# Fitting a helical binder to a dephospho-CoA kinase

How does a small protein grip a surface where oily side chains lie among charged ones? It must cover the hydrocarbon without stranding a charge away from water. That was the problem posed by this site on the GTP-dependent dephospho-CoA kinase of Pyrodictium. All the structures and binding changes here came from computation, and none was checked by measurement.

The target sequence: MFSRPLCLREELRPLLASRVPRGELVPGLGHVAAGLRYTRLVTVGDMVSRTAFRLGLRPFVAVYDCREMRSSVGCPEPPPGYVRIRARNPRSTIQPEAAGAVREALRRGNAVVEVDGEEDLLALPAILYSDVGVVVAYGQPGEGVVLVQVDQAVKRLAAAILRRLAPCSPAGKG

The starting minibinder, 76 residues long: MSAEERAREIVLDALLGLTFFGPRAARRYLRSMARRYPEALDEEVFERGIREIRRNSKLFSEESFRRLWRLWRRLR

A model of the two together, with the target as the first chain:
């Protein structure tokens, strides 16, 4: 699936910029924290990952970027014991390196993927590579957190969406 | 690419968006495609595209196809 870089086709931008994916929308992880303590949780995104760490949820895997901001708290800080995997993933792409990092983190458990770039599209490989029963959580800016309980149907849909992305053009080697 | 081929691609992508991301995503996508490829959104062309995807795919429920048709009609 991820043998070469995948790029967001311009036509798909309105689709993949959706704010209401197939999942449950909650105001924040705090509202469901008790239930999540007994689930295998994967977080994708800076704020959702930071919140999970602060609430002591200990995600099985967390995927986030780290952008310097003047008034911001900074990067999510995982508690001790997490393996840290770094991967580059330019905006609007899924790089093989980044998808591989997500897959490796899911095989290890207790791992974080620190993304140089953007992690938004990495929710798709996170869903695809997660076992059935895993909950994938990602932030919906201004609305809360989306919880996707992974099942075979959502994995098939994620794979179908991934097949609609285009190979990145090699013409940029100039 | 013919209008018929384009319509099939649009139907597939809109159904994926509807099923995975919800009706707002699908509506935004269809509105964008109506602007870019108006001939693919012609009623008969689009309906043929729906029939072809229904025939060739097991990913989507009949309710999904009915919902997509209603979304398309609201754009017209």
């Amino acid at each position: 699936m991820f043998s070469r870089p995948l790029c967001l086709r311009e036509e798909l931008r309105p689709l993949l910029a959706s704010r209401v994916p197939r999942g449950e929308l909650v105001p924040g992880l705090g509202h469901v924290a008790a239930g999540l303590r007994y689930t295998r949780l994967v977080t994708v995104g800076d704020m959702v990952s930071r919140t999970a760490f602060r609430l002591g949820l200990r995600p099985f895997v967390a995927v986030y970027d780290c952008r310097e901001m003047r008034s911001s708290v900074g990067c999510p800080e995982p508690p001790p014991g997490y393996v840290r995997i770094r991967a580059r993933n330019p905006r609007s792409t899924i790089q093989p390196e980044a998808a591989g990092a997500v897959r490796e983190a899911l095989r290890r458990g207790n791992a974080v993927v620190e993304v140089d770039g953007e992690e938004d599209l990495l929710a798709l490989p996170a869903i695809l590579y997660s076992d059935v029963g895993v909950v994938v959580a990602y932030g919906q800016p201004g609305e809360g957190v989306v919880l996707v309980q992974v099942d075979q149907a959502v994995k098939r849909l994620a794979a179908a969406i991934l097949r609609r992305l285009a190979p990145c053009s090699p013409a940029g080697k100039g | 690419m013919s209008a018929e081929e384009r319509a099939r691609e649009i139907v597939l992508d809109a159904l994926l968006g509807l099923t995975f991301f919800g009706p707002r995503a699908a509506r935004r996508y269809l509105r964008s495609m109506a602007r870019r490829y108006p001939e693919a959104l012609d009623e008969e062309v689009f309906e043929r595209g729906i029939r072809e995807i229904r025939r060739n795919s097991k990913l989507f429920s009949e309710e999904s196809f009915r919902r997509l048709w209603r979304l398309w009609r609201r754009l017209r």

Each variant was built on the best design so far, the baseline, and compared with it.

## The first two helices and a loop

We begin with valine in place of the binder's Ala26, in helix 2. The starting design had no reliable docked position, so alanine's contacts were unknown. By the model's reckoning, this variant was a weaker binder. It too remained unplaced, leaving no contacts to explain why.

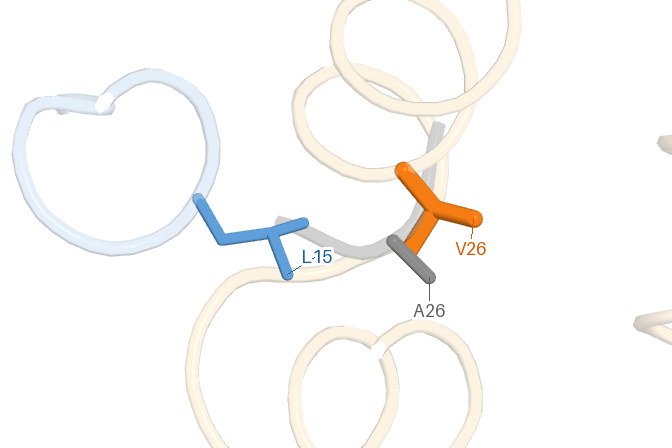
Valine in place of Ala26 near target Leu15, with the old side chain gray, the new one orange and target residues blue. These views use one predicted model apiece and draw its polar contacts as dashes; the discussion ignores those that don't recur across predictions.

Next came glutamate in place of Asp13, in helix 1, whose partners were likewise unknown. The predicted direction of binding was upward, and this became the baseline. Glu13 formed salt bridges with target Arg9 and Arg164 and lay against Leu12 and Arg164. The extra methylene probably let the same negative charge reach the arginines.

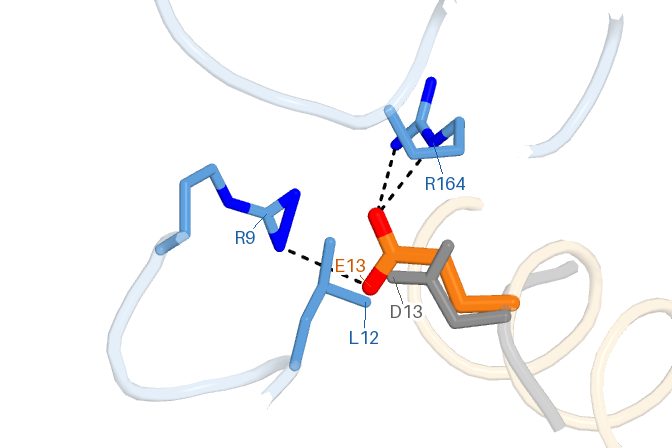
Glutamate in place of Asp13, with target Arg9, Leu12 and Arg164.

Valine in place of Ala26 was tried on this baseline, where alanine grazed target Leu15. The prediction called for much reduced binding. The complex lost its defined arrangement, perhaps because valine's branched side chain suits a helix less well than alanine's.

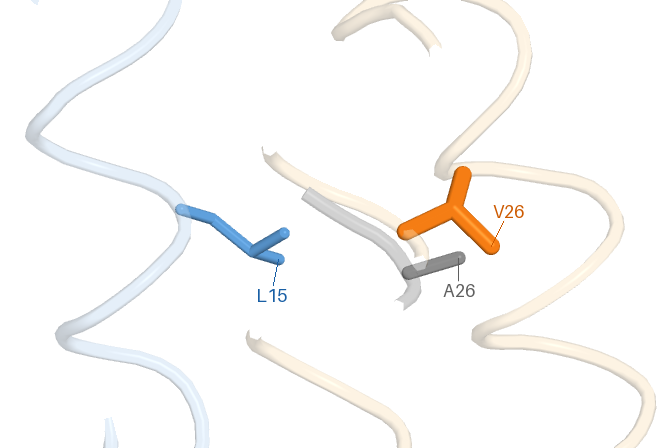
Valine in place of Ala26, beside target Leu15.

Then consider valine in place of Leu59, a binder loop residue that brushed target Arg156 and Ala160. Computed binding was greatly diminished, and the binder could not be placed with confidence. Leucine's reach may have mattered, though such light contacts hardly explain the loss.

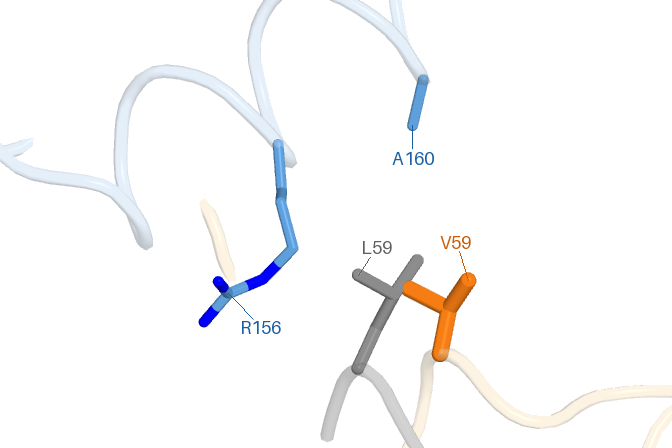
Valine in place of Leu59, with target Arg156 and Ala160.

One variant combined aspartate in place of Glu13, serine in place of Ala25, phenylalanine in place of Tyr29 and arginine in place of Glu47. Glu13 had bridged the target's arginines, Ala25 and Tyr29 had rested on its Leu15, and Tyr29 also on its Glu11. Glu47 had no lasting partner. Introducing these was expected to lower binding sharply. No dependable complex emerged, as with Asp13 originally, but any of the mutations could have contributed.

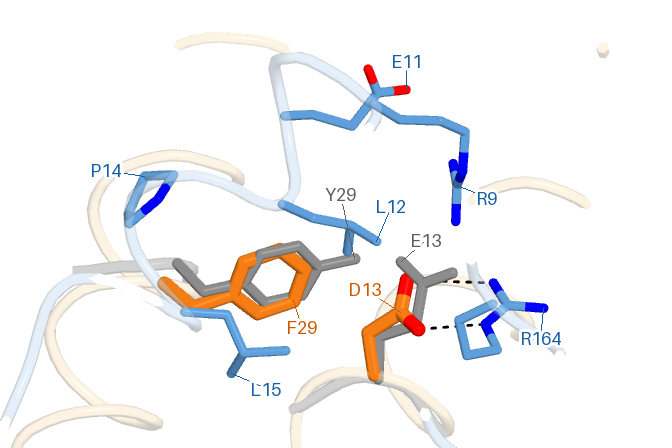
Aspartate in place of Glu13 and phenylalanine in place of Tyr29, with target Arg9, Glu11, Leu15 and Arg164.

Another carried lysine in place of Glu9, phenylalanine in place of Glu13, tryptophan in place of Phe21 and methionine in place of Tyr37. Both glutamates had paired with target Arg164. Phe21 had nestled among target Leu16, Arg19, Val20, Pro21 and Ile161, and Tyr37 had hydrogen-bonded to target Glu11. The model judged this a far weaker binder and left its position unresolved. Removing acids that faced arginine was one plausible cause.

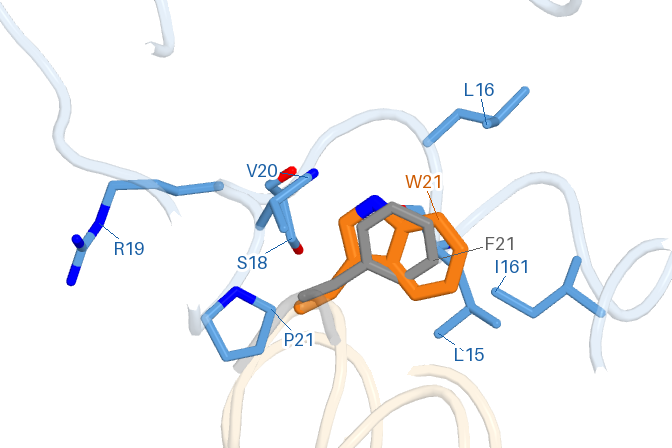
Tryptophan in place of Phe21, with target Leu15, Leu16, Val20, Pro21 and Ile161.

Serine in place of Glu9 changed that partner of target Arg164 alone. Predicted binding went downward. Ser9 still hydrogen-bonded to the arginine, suggesting that a neutral hydroxyl could not fully replace a charge.

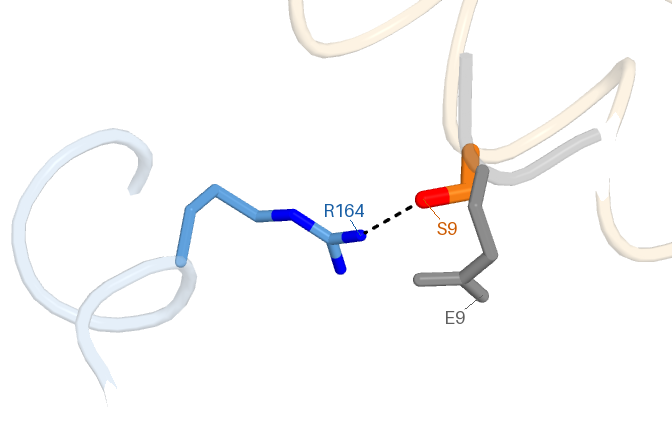
Serine in place of Glu9, with target Arg164.

## Around target Leu157, Leu15 and Glu11

We then looked at glutamate in place of Thr19, alanine in place of Glu52, threonine in place of Ser61 and glutamate in place of Arg73. Only Thr19 had a steady contact, with target Leu157. The predicted call was greatly enhanced binding, and all four joined Glu13 in the baseline. Glu19 still lay on Leu157, and the others gained no partners. The more negative net charge may have suited this arginine-rich site, but no mutation could be credited individually.

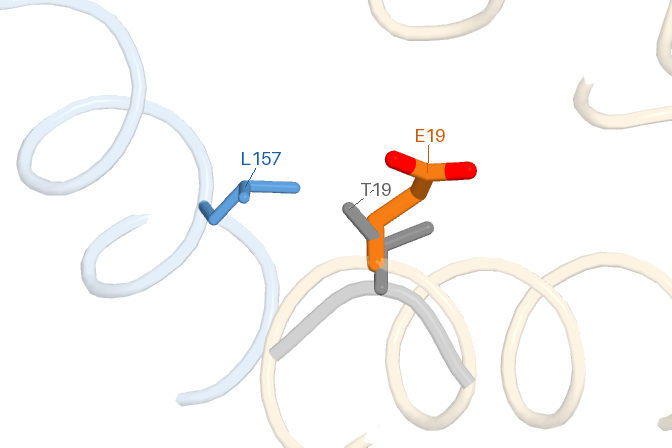
Glutamate in place of Thr19, with target Leu157.

Here valine in place of Ala26 was examined again, alanine still skimming target Leu15. Modelled binding was much diminished. Valine touched Leu15 just as lightly, while binder Glu19 gained a backbone hydrogen bond with target Arg22 and binder Phe20 lost target Ala158. The branched residue may have nudged the helices without adding useful packing.

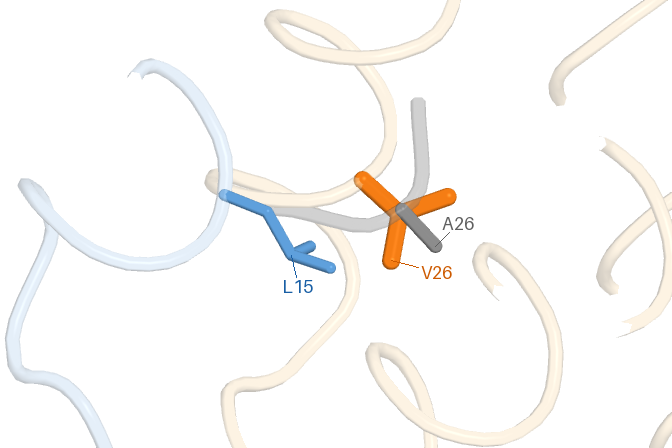
Valine in place of Ala26, next to target Leu15.

The next variant had arginine in place of Glu9, leucine in place of Glu19, arginine in place of Ser32 and tyrosine in place of Arg36. In order, the old residues had paired with target Arg164, leaned on Leu157, grazed Pro14 and paired with Glu11. Introducing the set was predicted to lower binding steeply. Docking became uncertain, plausibly because charge pairing was disrupted on both helices.

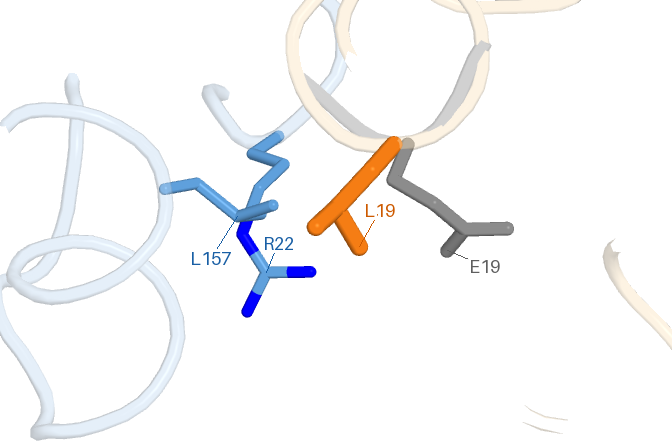
Leucine in place of Glu19, laid onto the earlier design's pose, with target Arg22 and Leu157.

## Helix 4

Isoleucine in place of Ser64 altered a binder position with no persistent target contact. By the model's estimate, this was a much weaker binder. Ile64 made no steady contact either, and binder Glu19 even gained a salt bridge with target Arg22. The contacts did not explain the result.

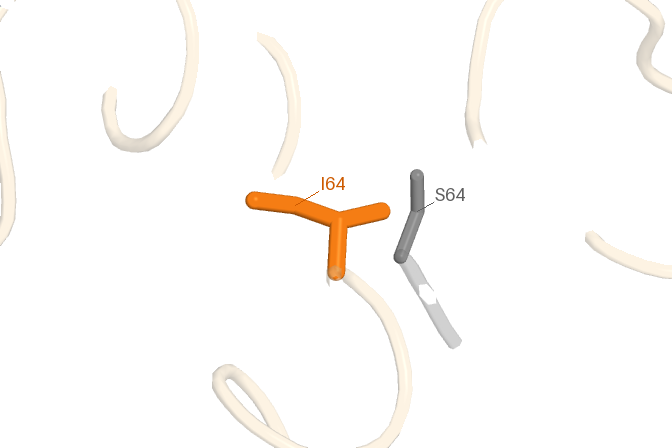
Isoleucine in place of Ser64, with no target residue close enough to draw.

## The end of helix 1 and the face of helix 2

Now take phenylalanine in place of Glu19, tyrosine in place of Ser32, lysine in place of Met33 and alanine in place of Arg36. The originals had touched target Leu157, Pro14 and, for the last two, Glu11. The computed direction was steeply downward, with no trustworthy placement. Losing Arg36's salt bridge or adding aromatic bulk might have been responsible.

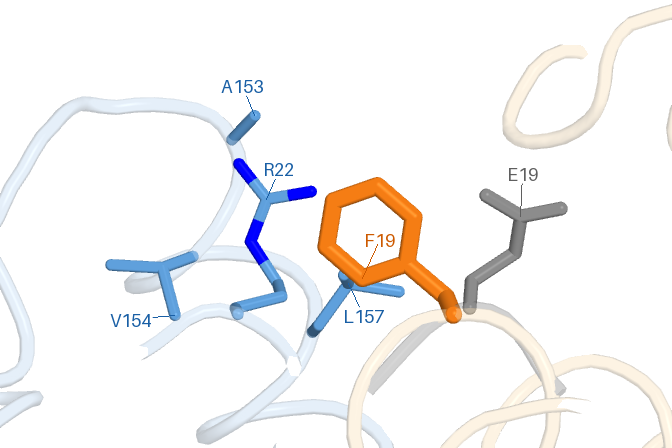
Phenylalanine in place of Glu19, laid onto the earlier design's pose, with target Arg22, Ala153, Val154 and Leu157.

Arginine in place of Glu19 reversed the charge of the side chain lying on target Leu157. The prediction was for greatly reduced binding. Arg19 kept that packing but sat close to target Arg22, which probably repelled it. Binder Phe21 also lost target Val20, and binder Arg36 lost its salt bridge to Glu11.

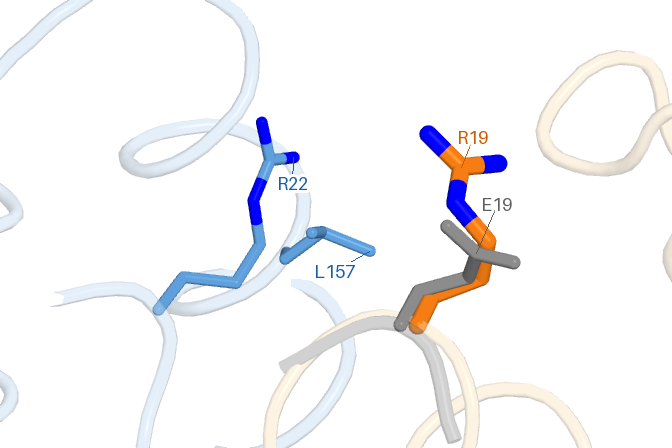
Arginine in place of Glu19, with target Arg22 and Leu157.

We also examined glutamate in place of Leu16, tryptophan in place of Phe21, lysine in place of Tyr37 and phenylalanine in place of Leu59. Leu16 had covered target Ala160, Ile161 and Arg164, and Phe21 had filled a largely hydrophobic patch. Tyr37 had bonded to target Glu11, and Leu59 had rested on target Arg156. Predicted binding was severely diminished, and no settled complex appeared. Burying a charge or crowding the patch could each have contributed.

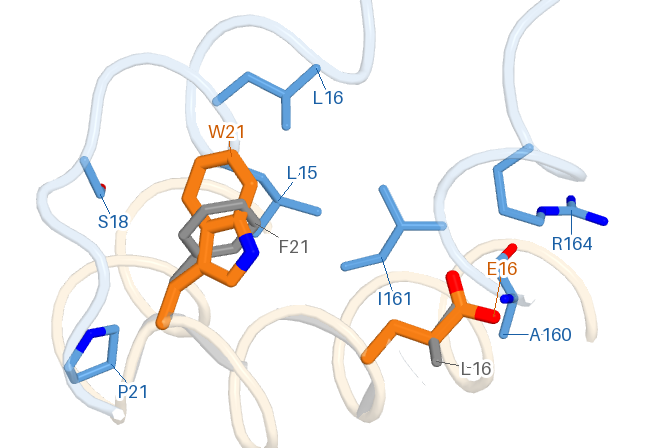
Tryptophan in place of Phe21 and glutamate in place of Leu16, laid onto the earlier design's pose, with target Leu15, Leu16, Ala160, Ile161 and Arg164.

Glutamine in place of Arg28 changed a helix 2 residue hydrogen-bonded to target Ser18. Introducing it was expected to lower binding. Gln28 kept the bond, but binder Arg36 lost its salt bridge to target Glu11, hinting at a shift along the helix.

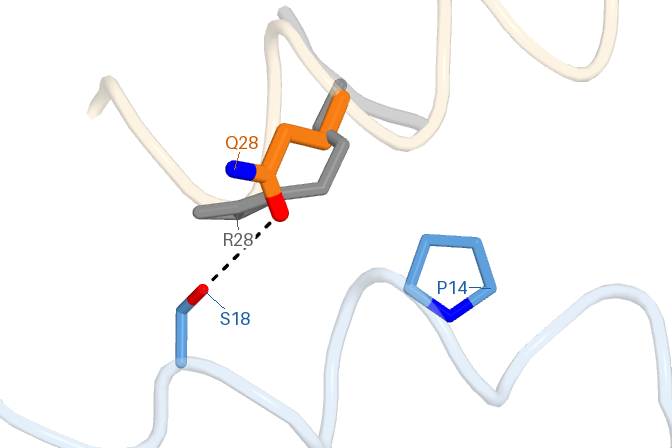
Glutamine in place of Arg28, with target Pro14 and Ser18.

Histidine in place of Glu19 again changed the residue against target Leu157. The model reckoned this a far weaker binder. His19 kept that contact and gained a backbone hydrogen bond with target Arg22, but binder Phe20 lost Leu157 and Phe21 lost Val20. Without the acid, the neighbouring rings apparently seated less well.

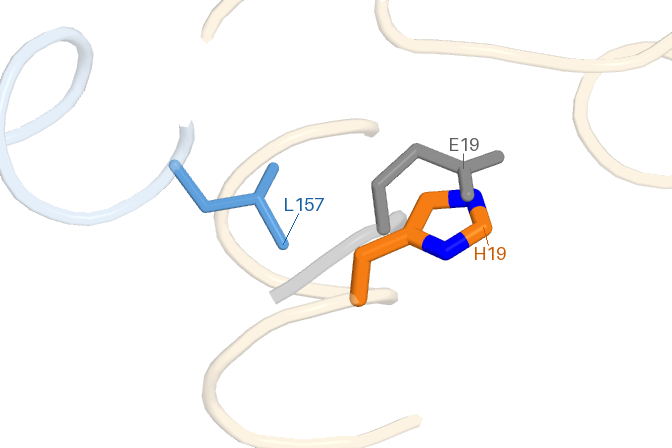
Histidine in place of Glu19, with target Leu157.

## What this target wants

The best design carried Glu13, Glu19, Ala52, Thr61 and Glu73. It had a confidently modelled interface and was predicted to bind far better than the start.

Its sequence: MSAEERAREIVLEALLGLEFFGPRAARRYLRSMARRYPEALDEEVFERGIRAIRRNSKLFTEESFRRLWRLWERLR

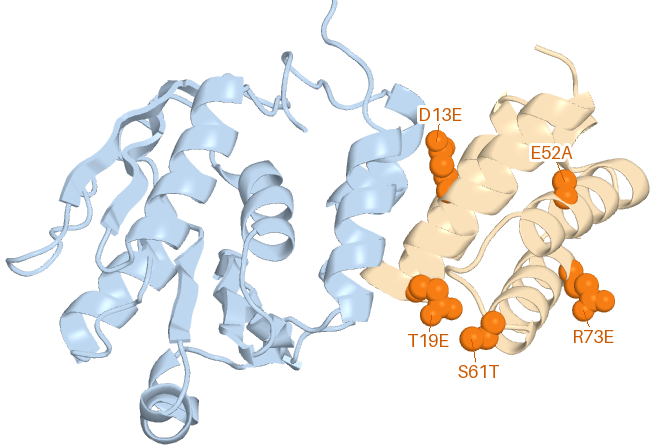
The final complex, target pale blue and binder pale orange, with side chains that differ from the start as orange spheres.

The predictions favored a hydrophobic centre bordered by complementary charges. Binder Leu16, Phe20 and Phe21 formed that centre around target Ile161, although none was mutated alone. The target's arginines favored glutamate at binder positions 9 and 13, where serine and aspartate, respectively, fell short. At binder position 19, near target Arg22, glutamate outperformed arginine and histidine.

Across the site, binder Tyr29, Met33, Arg36 and Tyr37 surrounded target Glu11, with Arg36 supplying the opposite charge. The predictions also favored keeping the binder's small Ala26, long Arg28 and Leu59, and polar Ser64. They argued against positive charge facing the target's arginines, against valine at 26 or 59 and isoleucine at 64, and against assuming that a residue with few contacts is free to change.